Cas2 is a CRISPR-associated protein that helps bacteria acquire new spacers, and the target here was a Cas2 from Pseudomonadota. The site was an exposed face of its β-sheet, together with neighbouring loops and helices. The design was a 74-residue helical minibinder. All structures and outcomes here were predicted computationally, not measured.

Target sequence: MANNIFISYDLNTPGQNYNNLIEQIKNLGNWAHVQHSLWHVKSNLNATQIRDALLRHIDKNDNLVVIDTSNNAISWSNVSTAVAQHLNSTWNA

Starting binder: MSEKEMVIAMLERMLAATPKDDKSDRRFYRKMIKILRDNPNSKLAIIVVYLAMRNHFKRKARGEEDDEDDEEAQ

Folding the sequences together gives this model.
Amino acid sequence: MANNIFISYDLNTPGQNYNNLIEQIKNLGNWAHVQHSLWHVKSNLNATQIRDALLRHIDKNDNLVVIDTSNNAISWSNVSTAVAQHLNSTWNA
Amino acid sequence: MSEKEMVIAMLERMLAATPKDDKSDRRFYRKMIKILRDNPNSKLAIIVVYLAMRNHFKRKARGEEDDEDDEEAQ
């Protein structure tokens, strides 16, 4: 059964074309564009696999969080140290 | 009352406090409530809502409106 995946991003590079990121999100499976920077997809990939696939299409200053609500898993890139510690101690511990 | 139910109640109060002619914010709160109701077995749905709210308020603070309607689902 495919997982319920939410993808949240915060893109910090004005003028950059993020069309490749959007196309990769749509290629993961059945999708809905829920809010400006929030997507839902059905995918057999786990949160870490999806994060790794999407990282190729964002800059190092962009924030990415991938949440799998079917398996209660979360993966991220480029969040603050305080946020990363909170997530690791609360959700991944 | 569960933490999720408490967050839903808060969002419903925020929705009720939003002027009826502010269609963008009212739609946003309804979407957040729907995420929580559609994912009853995951506390991570609260984190989804938190991130969406943070991004929404950042856009408002910069003076950015929600753009045209969301693309549909597939």

The binder laid its third helix across the sheet, with its second helix alongside and its acidic tail against the edge strand. Each variant was made from, and compared with, the best design up to that point, which I call the parent sequence.

Y50W replaced a third-helix tyrosine that had no consistent contact with the target. The change was predicted to strengthen binding, and it was carried forward. The tryptophan packed against the target's Val83 and His86, probably because its larger ring system could cover a helical surface that tyrosine reached poorly.

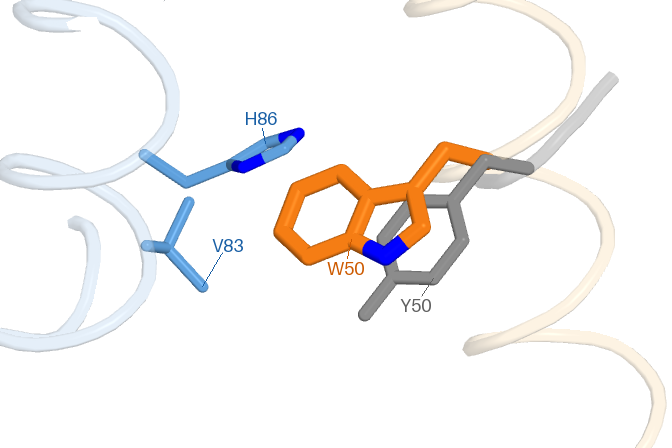
Y50W beside target Val83 and His86, with the old side chain gray, the new one orange and target residues blue. Dashes in these pictures mark polar contacts in a single prediction; the description keeps to bonds found in a majority of the models.

K31T/W50V changed that tryptophan along with second-helix Lys31, which hydrogen-bonded to the target's Gln35 and Val34 backbone. Of the two sequences, the parent was by far the better predicted binder. The variant could not be placed reliably on the target. Both replacements are short and β-branched, so they may have lost reach while destabilising their helices.

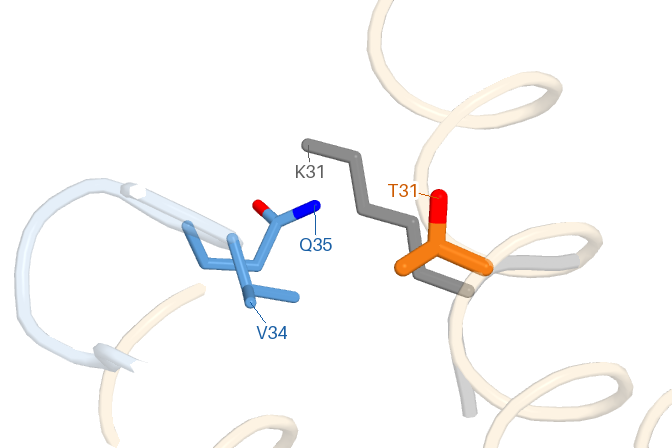
K31T with target Val34 and Gln35.

R54N/N55M altered neighbours on the third helix. Arg54 only grazed the target's Val83, while Asn55 hydrogen-bonded to its Ser8 and Tyr9 backbone. One would expect this variant to bind much more weakly than the parent. No dependable complex emerged. Methionine cannot reproduce an amide's hydrogen bonds, which makes it my suspect, although neither change was tested alone.

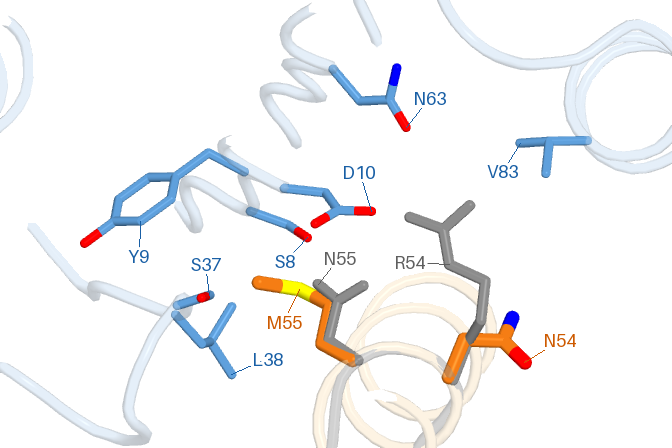
R54N/N55M laid onto the parent's pose, near target Ser8, Tyr9 and Val83.

D67S removed a charge from the tail, where Asp67 made no lasting target contact. With this change, the parent was about matched in predicted binding, and it was retained. The serine found no partner either, so the position apparently mattered little, though the binder's Ile47 picked up a contact with target His86.

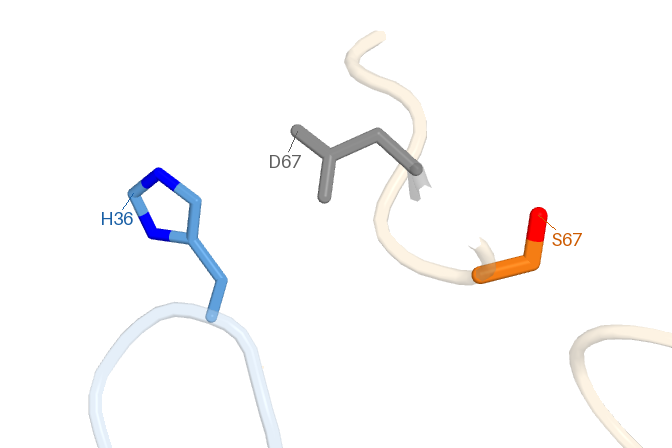
D67S with target His36.

F28S/I35E changed the second helix, where Phe28 rested on the target's Gln35 and Ile35 on its Phe6. Benchmarked against the parent, the variant ranked far lower for predicted binding. Its position on the target was uncertain. Losing an aromatic ring and putting a carboxylate beside a phenylalanine could each have spoiled the hydrophobic packing.

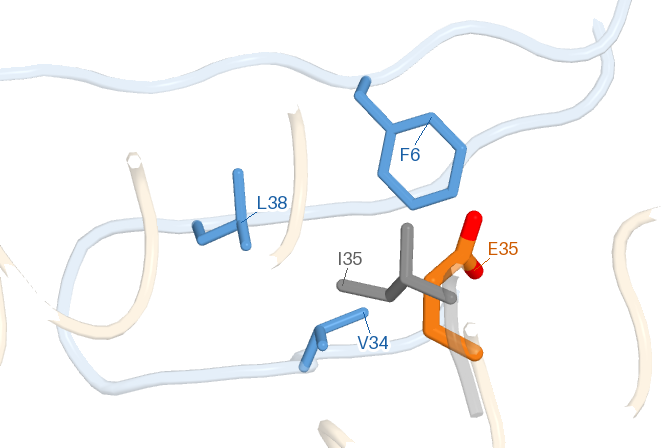
I35E with target Phe6, Val34 and Leu38.

R59K/A73V changed Arg59, which lay against and hydrogen-bonded to the target's His36, and the tail's Ala73, which touched target Ala32. The pair was predicted to weaken binding greatly, and no trustworthy pose was found. Conservative as they look, lysine lacks arginine's flat guanidinium group and valine needs more room than alanine; either difference might have mattered.

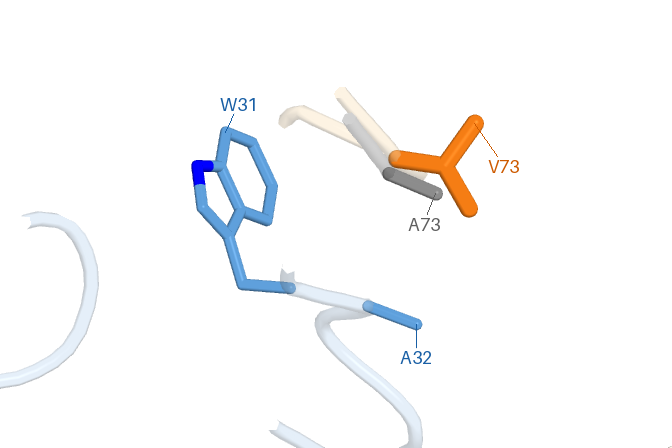
A73V with target Trp31 and Ala32.

V48I/W50Y enlarged Val48, which sat on the target's Phe6, Leu38 and Ile67, and restored tyrosine where Trp50 covered target Val83 and His86. The better predicted binder was the parent. Ile48 kept the same partners, but Tyr50 reached only Val83, and the binder's Ile35 lost target Phe6. Since tyrosine had already fared worse than tryptophan here, the reversion could explain the decline without any harm from isoleucine.

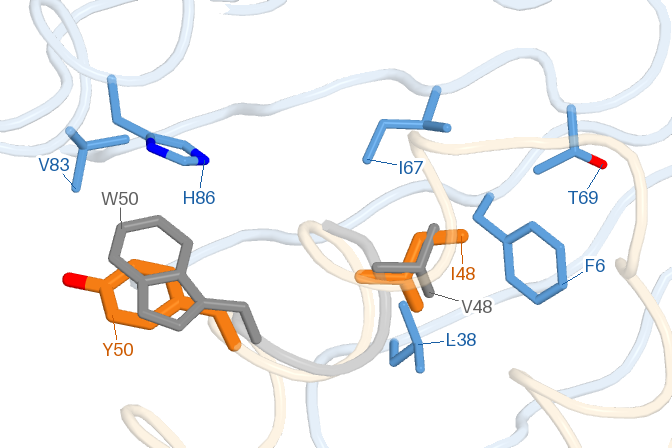
V48I/W50Y with target Phe6, Leu38, Ile67, Val83 and His86.

A52D/D70E changed third-helix Ala52, just brushing the target's Leu38, and the tail's Asp70, which lay against target Gln35. The variant would be expected to bind far less tightly. It gave no credible docked structure. A charge pushed toward leucine seems a likelier cause than a slightly longer acid in the tail, but the two were not separated.

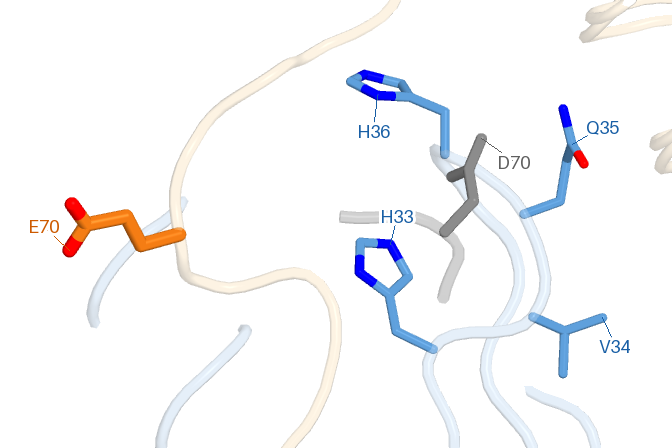
D70E laid onto the parent's pose, near target His33, Gln35 and His36.

L44W enlarged a residue early in the third helix, where leucine touched the target's Ile67, Asn72, Ala73 and Trp91. In the prediction, the parent remained the better binder. Trp44 kept target Trp91 but otherwise moved to Phe6 and Thr69. The binder's Ile35 lost Phe6, and its Asn39 and Ser42 lost Thr69, suggesting that the bulky ring displaced its neighbours. New contacts from binder Ile47 to target Trp91, and from binder Arg62 to target Asp10 and Asn12, evidently did not compensate.

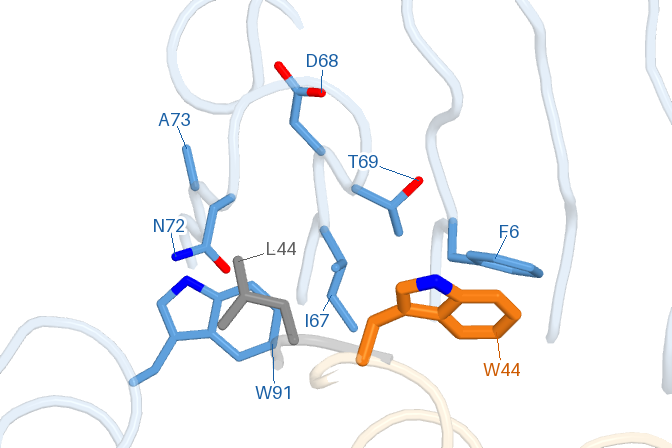
L44W with target Phe6, Ile67, Thr69, Asn72 and Trp91.

K31E/R59G reversed the charge of Lys31, which bonded to the target's Val34 and Gln35, and stripped Arg59 from target His36. The variant ranked far below the parent for predicted binding, with no well-defined pose. Glutamate cannot donate lysine's hydrogen bonds, and glycine both removes a contact and loosens a helix, so both were plausible causes.

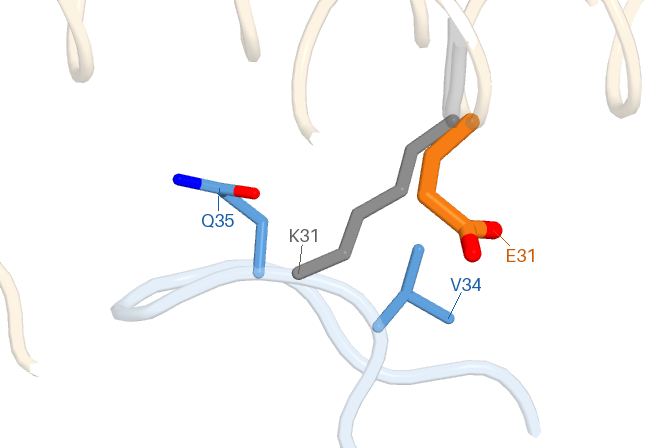
K31E laid onto the parent's pose, near target Val34 and Gln35.

V48A/E72L trimmed Val48 from the target's Phe6, Leu38 and Ile67. It also replaced the tail's Glu72, which leaned on target Trp31 and paired with His33 backbone to backbone. These changes were predicted to weaken binding sharply. The binder's placement became unreliable. Alanine may have left a cavity over the hydrophobic patch, though losing the glutamate could have contributed too.

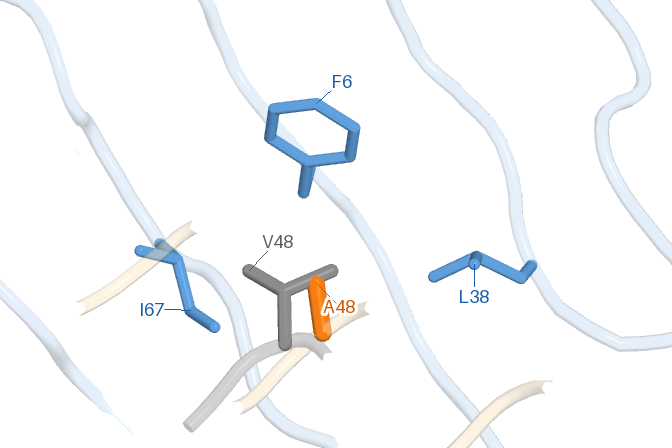
V48A with target Phe6, Leu38 and Ile67.

R54M/E72A changed Arg54, at the fringe of the target's Val83, and Glu72, beside target Trp31 and His33. The parent was much the better predicted binder, and the variant had no convincing pose. Alanine can still make backbone hydrogen bonds, so the loss hinted that the glutamate side chain mattered, or that Arg54 did more than its marginal contact suggested.

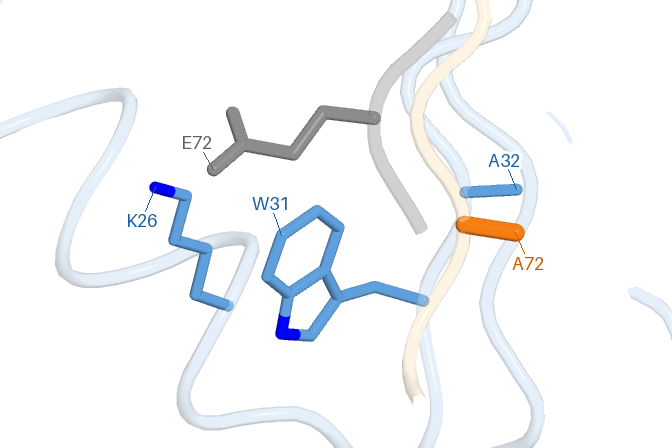
E72A laid onto the parent's pose, near target Lys26, Trp31 and Ala32.

M14R/E71Y changed first-helix Met14, which had no regular target contact, and the tail's Glu71, which only skimmed the target's His33. One would expect this variant to bind more tightly, and it became the parent sequence. Arg14 still had no steady partner, whereas Tyr71 packed against target His33, Gln35 and His36 and hydrogen-bonded to the His36 backbone. A ring with a hydroxyl suits such a polar, histidine-rich edge, so tyrosine was the likelier contributor, though it was never isolated.

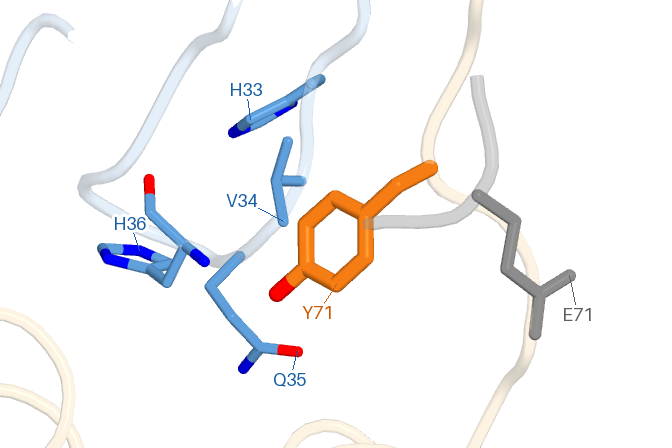
E71Y with target His33, Val34, Gln35 and His36.

A52P/E72V changed Ala52, at the edge of the target's Leu38, and Glu72, which in this parent formed a salt bridge to target Lys26 besides its Trp31 and His33 contacts. The parent was predicted to remain far the better binder. The variant did not settle into a reliable pose. Proline probably disrupted the main binding helix, and valine could not keep the salt bridge.

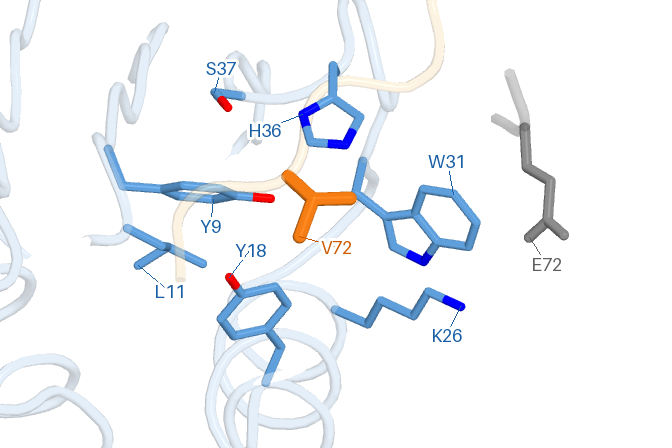
E72V laid onto the parent's pose, with target residues including Lys26 and Trp31.

N55Y/K58D replaced Asn55, hydrogen-bonded to the target's Tyr9 backbone, and Lys58, salt-bridged to target Asp10. Against the parent, the variant ranked much lower for predicted binding. Its docking was too uncertain to read contacts from. Aspartate would be expected to repel Asp10, and tyrosine may have been too large for the asparagine's place.

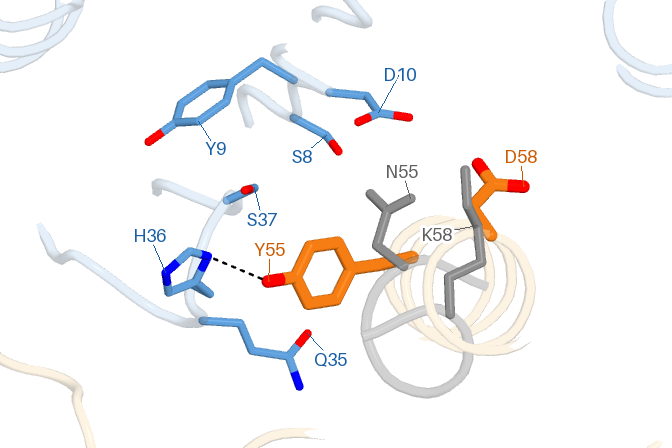
N55Y/K58D with target Ser8, Tyr9 and Asp10.

I47F/Q74L changed third-helix Ile47, which contacted the target's Ile67 and Thr90, and the terminal Gln74, which packed and hydrogen-bonded with target Trp31, partly through its backbone. The pair was predicted to weaken binding severely, leaving no dependable pose. Phenylalanine might have crowded the interface, while leucine offers no side-chain hydrogen bonding.

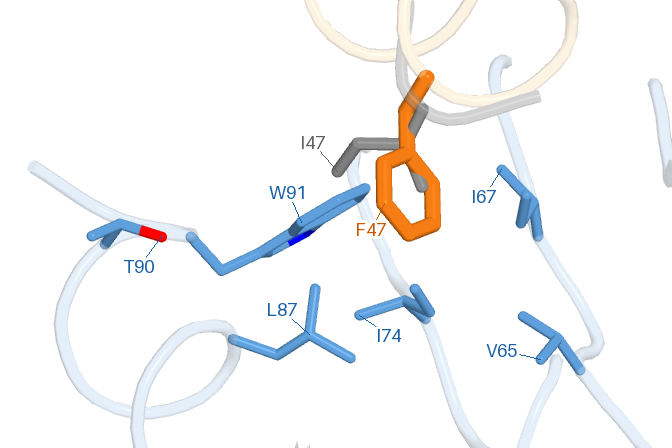
I47F with target Val65, Ile67, Thr90 and Trp91.

K31N shortened and neutralised Lys31, which now packed on the target's Val34 as well as bonding to its backbone and to Gln35. Neither sequence was clearly the better predicted binder, so the parent stayed. Asn31 kept the Val34 contacts but lost Gln35. In the tail, Asp70 gained target His33 and His36 while Tyr71 lost His33. A suitable hydrogen-bond donor at position 31 apparently sufficed without a positive charge.

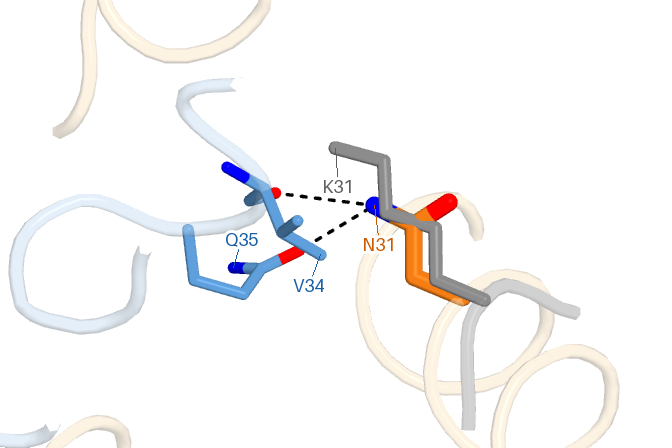
K31N with target Val34 and Gln35.

L44R/E72Y replaced Leu44, set among the target's Ile67, Asn72, Ala73 and Trp91, and Glu72, which engaged target Lys26, Trp31 and His33. The variant would be expected to bind much more weakly. Arg44 kept only Asn72 and Trp91, and the tail seemed to slip by one residue. The binder's Tyr71 took over target Trp31 and the His33 backbone, Tyr72 moved onto Ala32, and the binder's Ala73 and Gln74 lost their hold on Ala32 and Trp31. Both that shift and a long charged chain near hydrophobic residues could have been costly.

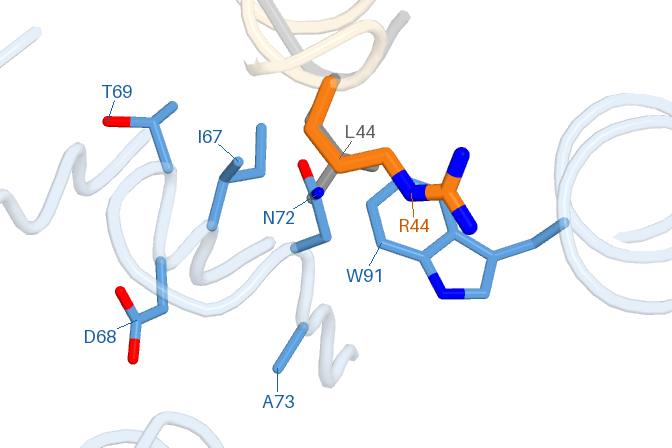
L44R with target Ile67, Asn72, Ala73 and Trp91.

K31N/L44A combined asparagine in place of Lys31, the partner of target Val34 and Gln35, with a trimming of Leu44, which touched target Ile67, Asn72, Ala73 and Trp91. The variant was predicted to outperform the parent, and both changes were kept. Asn31 held both Val34 and Gln35, while Ala44 nestled against target Thr69 and Trp91. Because K31N alone had been neutral, the gain pointed to L44A, at least alongside Asn31. A small side chain probably let the helix seat better, consistent with the poorer results for tryptophan and arginine. Binder Ile47 gained target Trp91, and Arg62 gained Asp10 and Asn12, but these contacts had also appeared with L44W and could not explain the improvement alone.

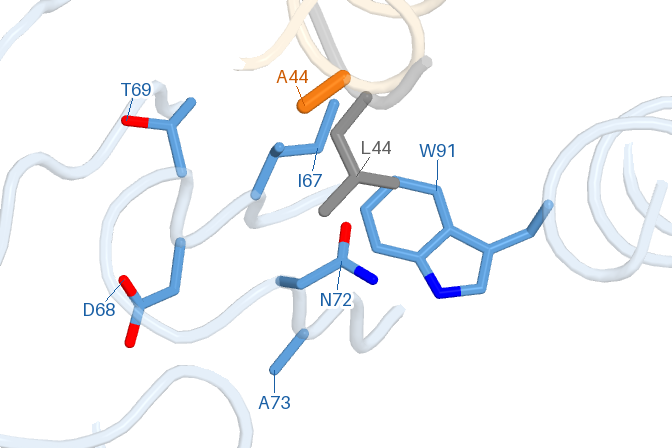
L44A with target Ile67, Thr69, Asn72 and Trp91.

That variant was the best overall. It carried M14R/K31N/L44A/Y50W/E71Y, had a confidently modelled interface, and was predicted to bind far better than the starting design.

Final binder: MSEKEMVIAMLERRLAATPKDDKSDRRFYRNMIKILRDNPNSKAAIIVVWLAMRNHFKRKARGEEDDEDDYEAQ

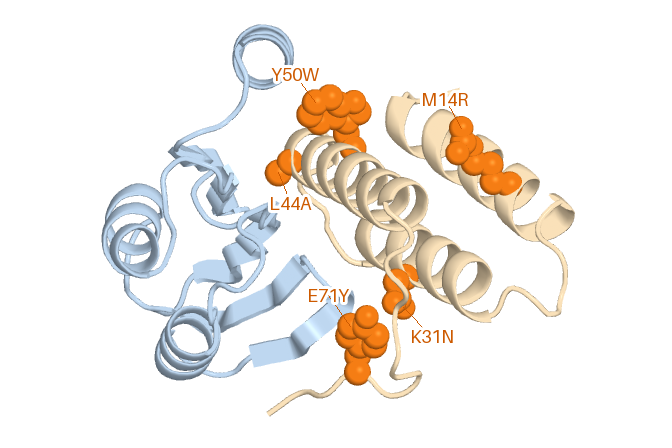
The final complex, with the target pale blue, the binder pale orange and side chains that differ from the start as orange spheres.

For this target, the predictions favoured a helix with closely fitted hydrophobic side chains: alanine at binder position 44 against target Thr69 and Trp91, Ile47 against Thr90 and Trp91, Val48 on Phe6, Leu38 and Ile67, and Leu51 on Ser8 and Val65. Tryptophan at 50 covered target Val83 and His86, while the second helix laid Phe28 on target Gln35 and Ile35 on Phe6.

Around that core, they favoured matched polar groups: a donor such as asparagine or lysine at binder position 31 for the target's Val34 backbone, Asn55 for Ser8 and Tyr9, Lys58 and Arg62 for Asp10, and Arg59 for His36. The tail did best with tyrosine at 71 near target His33, and with Glu72, Ala73 and Gln74 in register along the edge strand.

The predictions argued against bulk at binder position 44, acids facing the hydrophobic patch or target Asp10, proline or glycine in the binding helix, and replacing the binder's Glu72. Apart from the first, those cautions came only from paired changes, so the blame on any single residue remains an inference.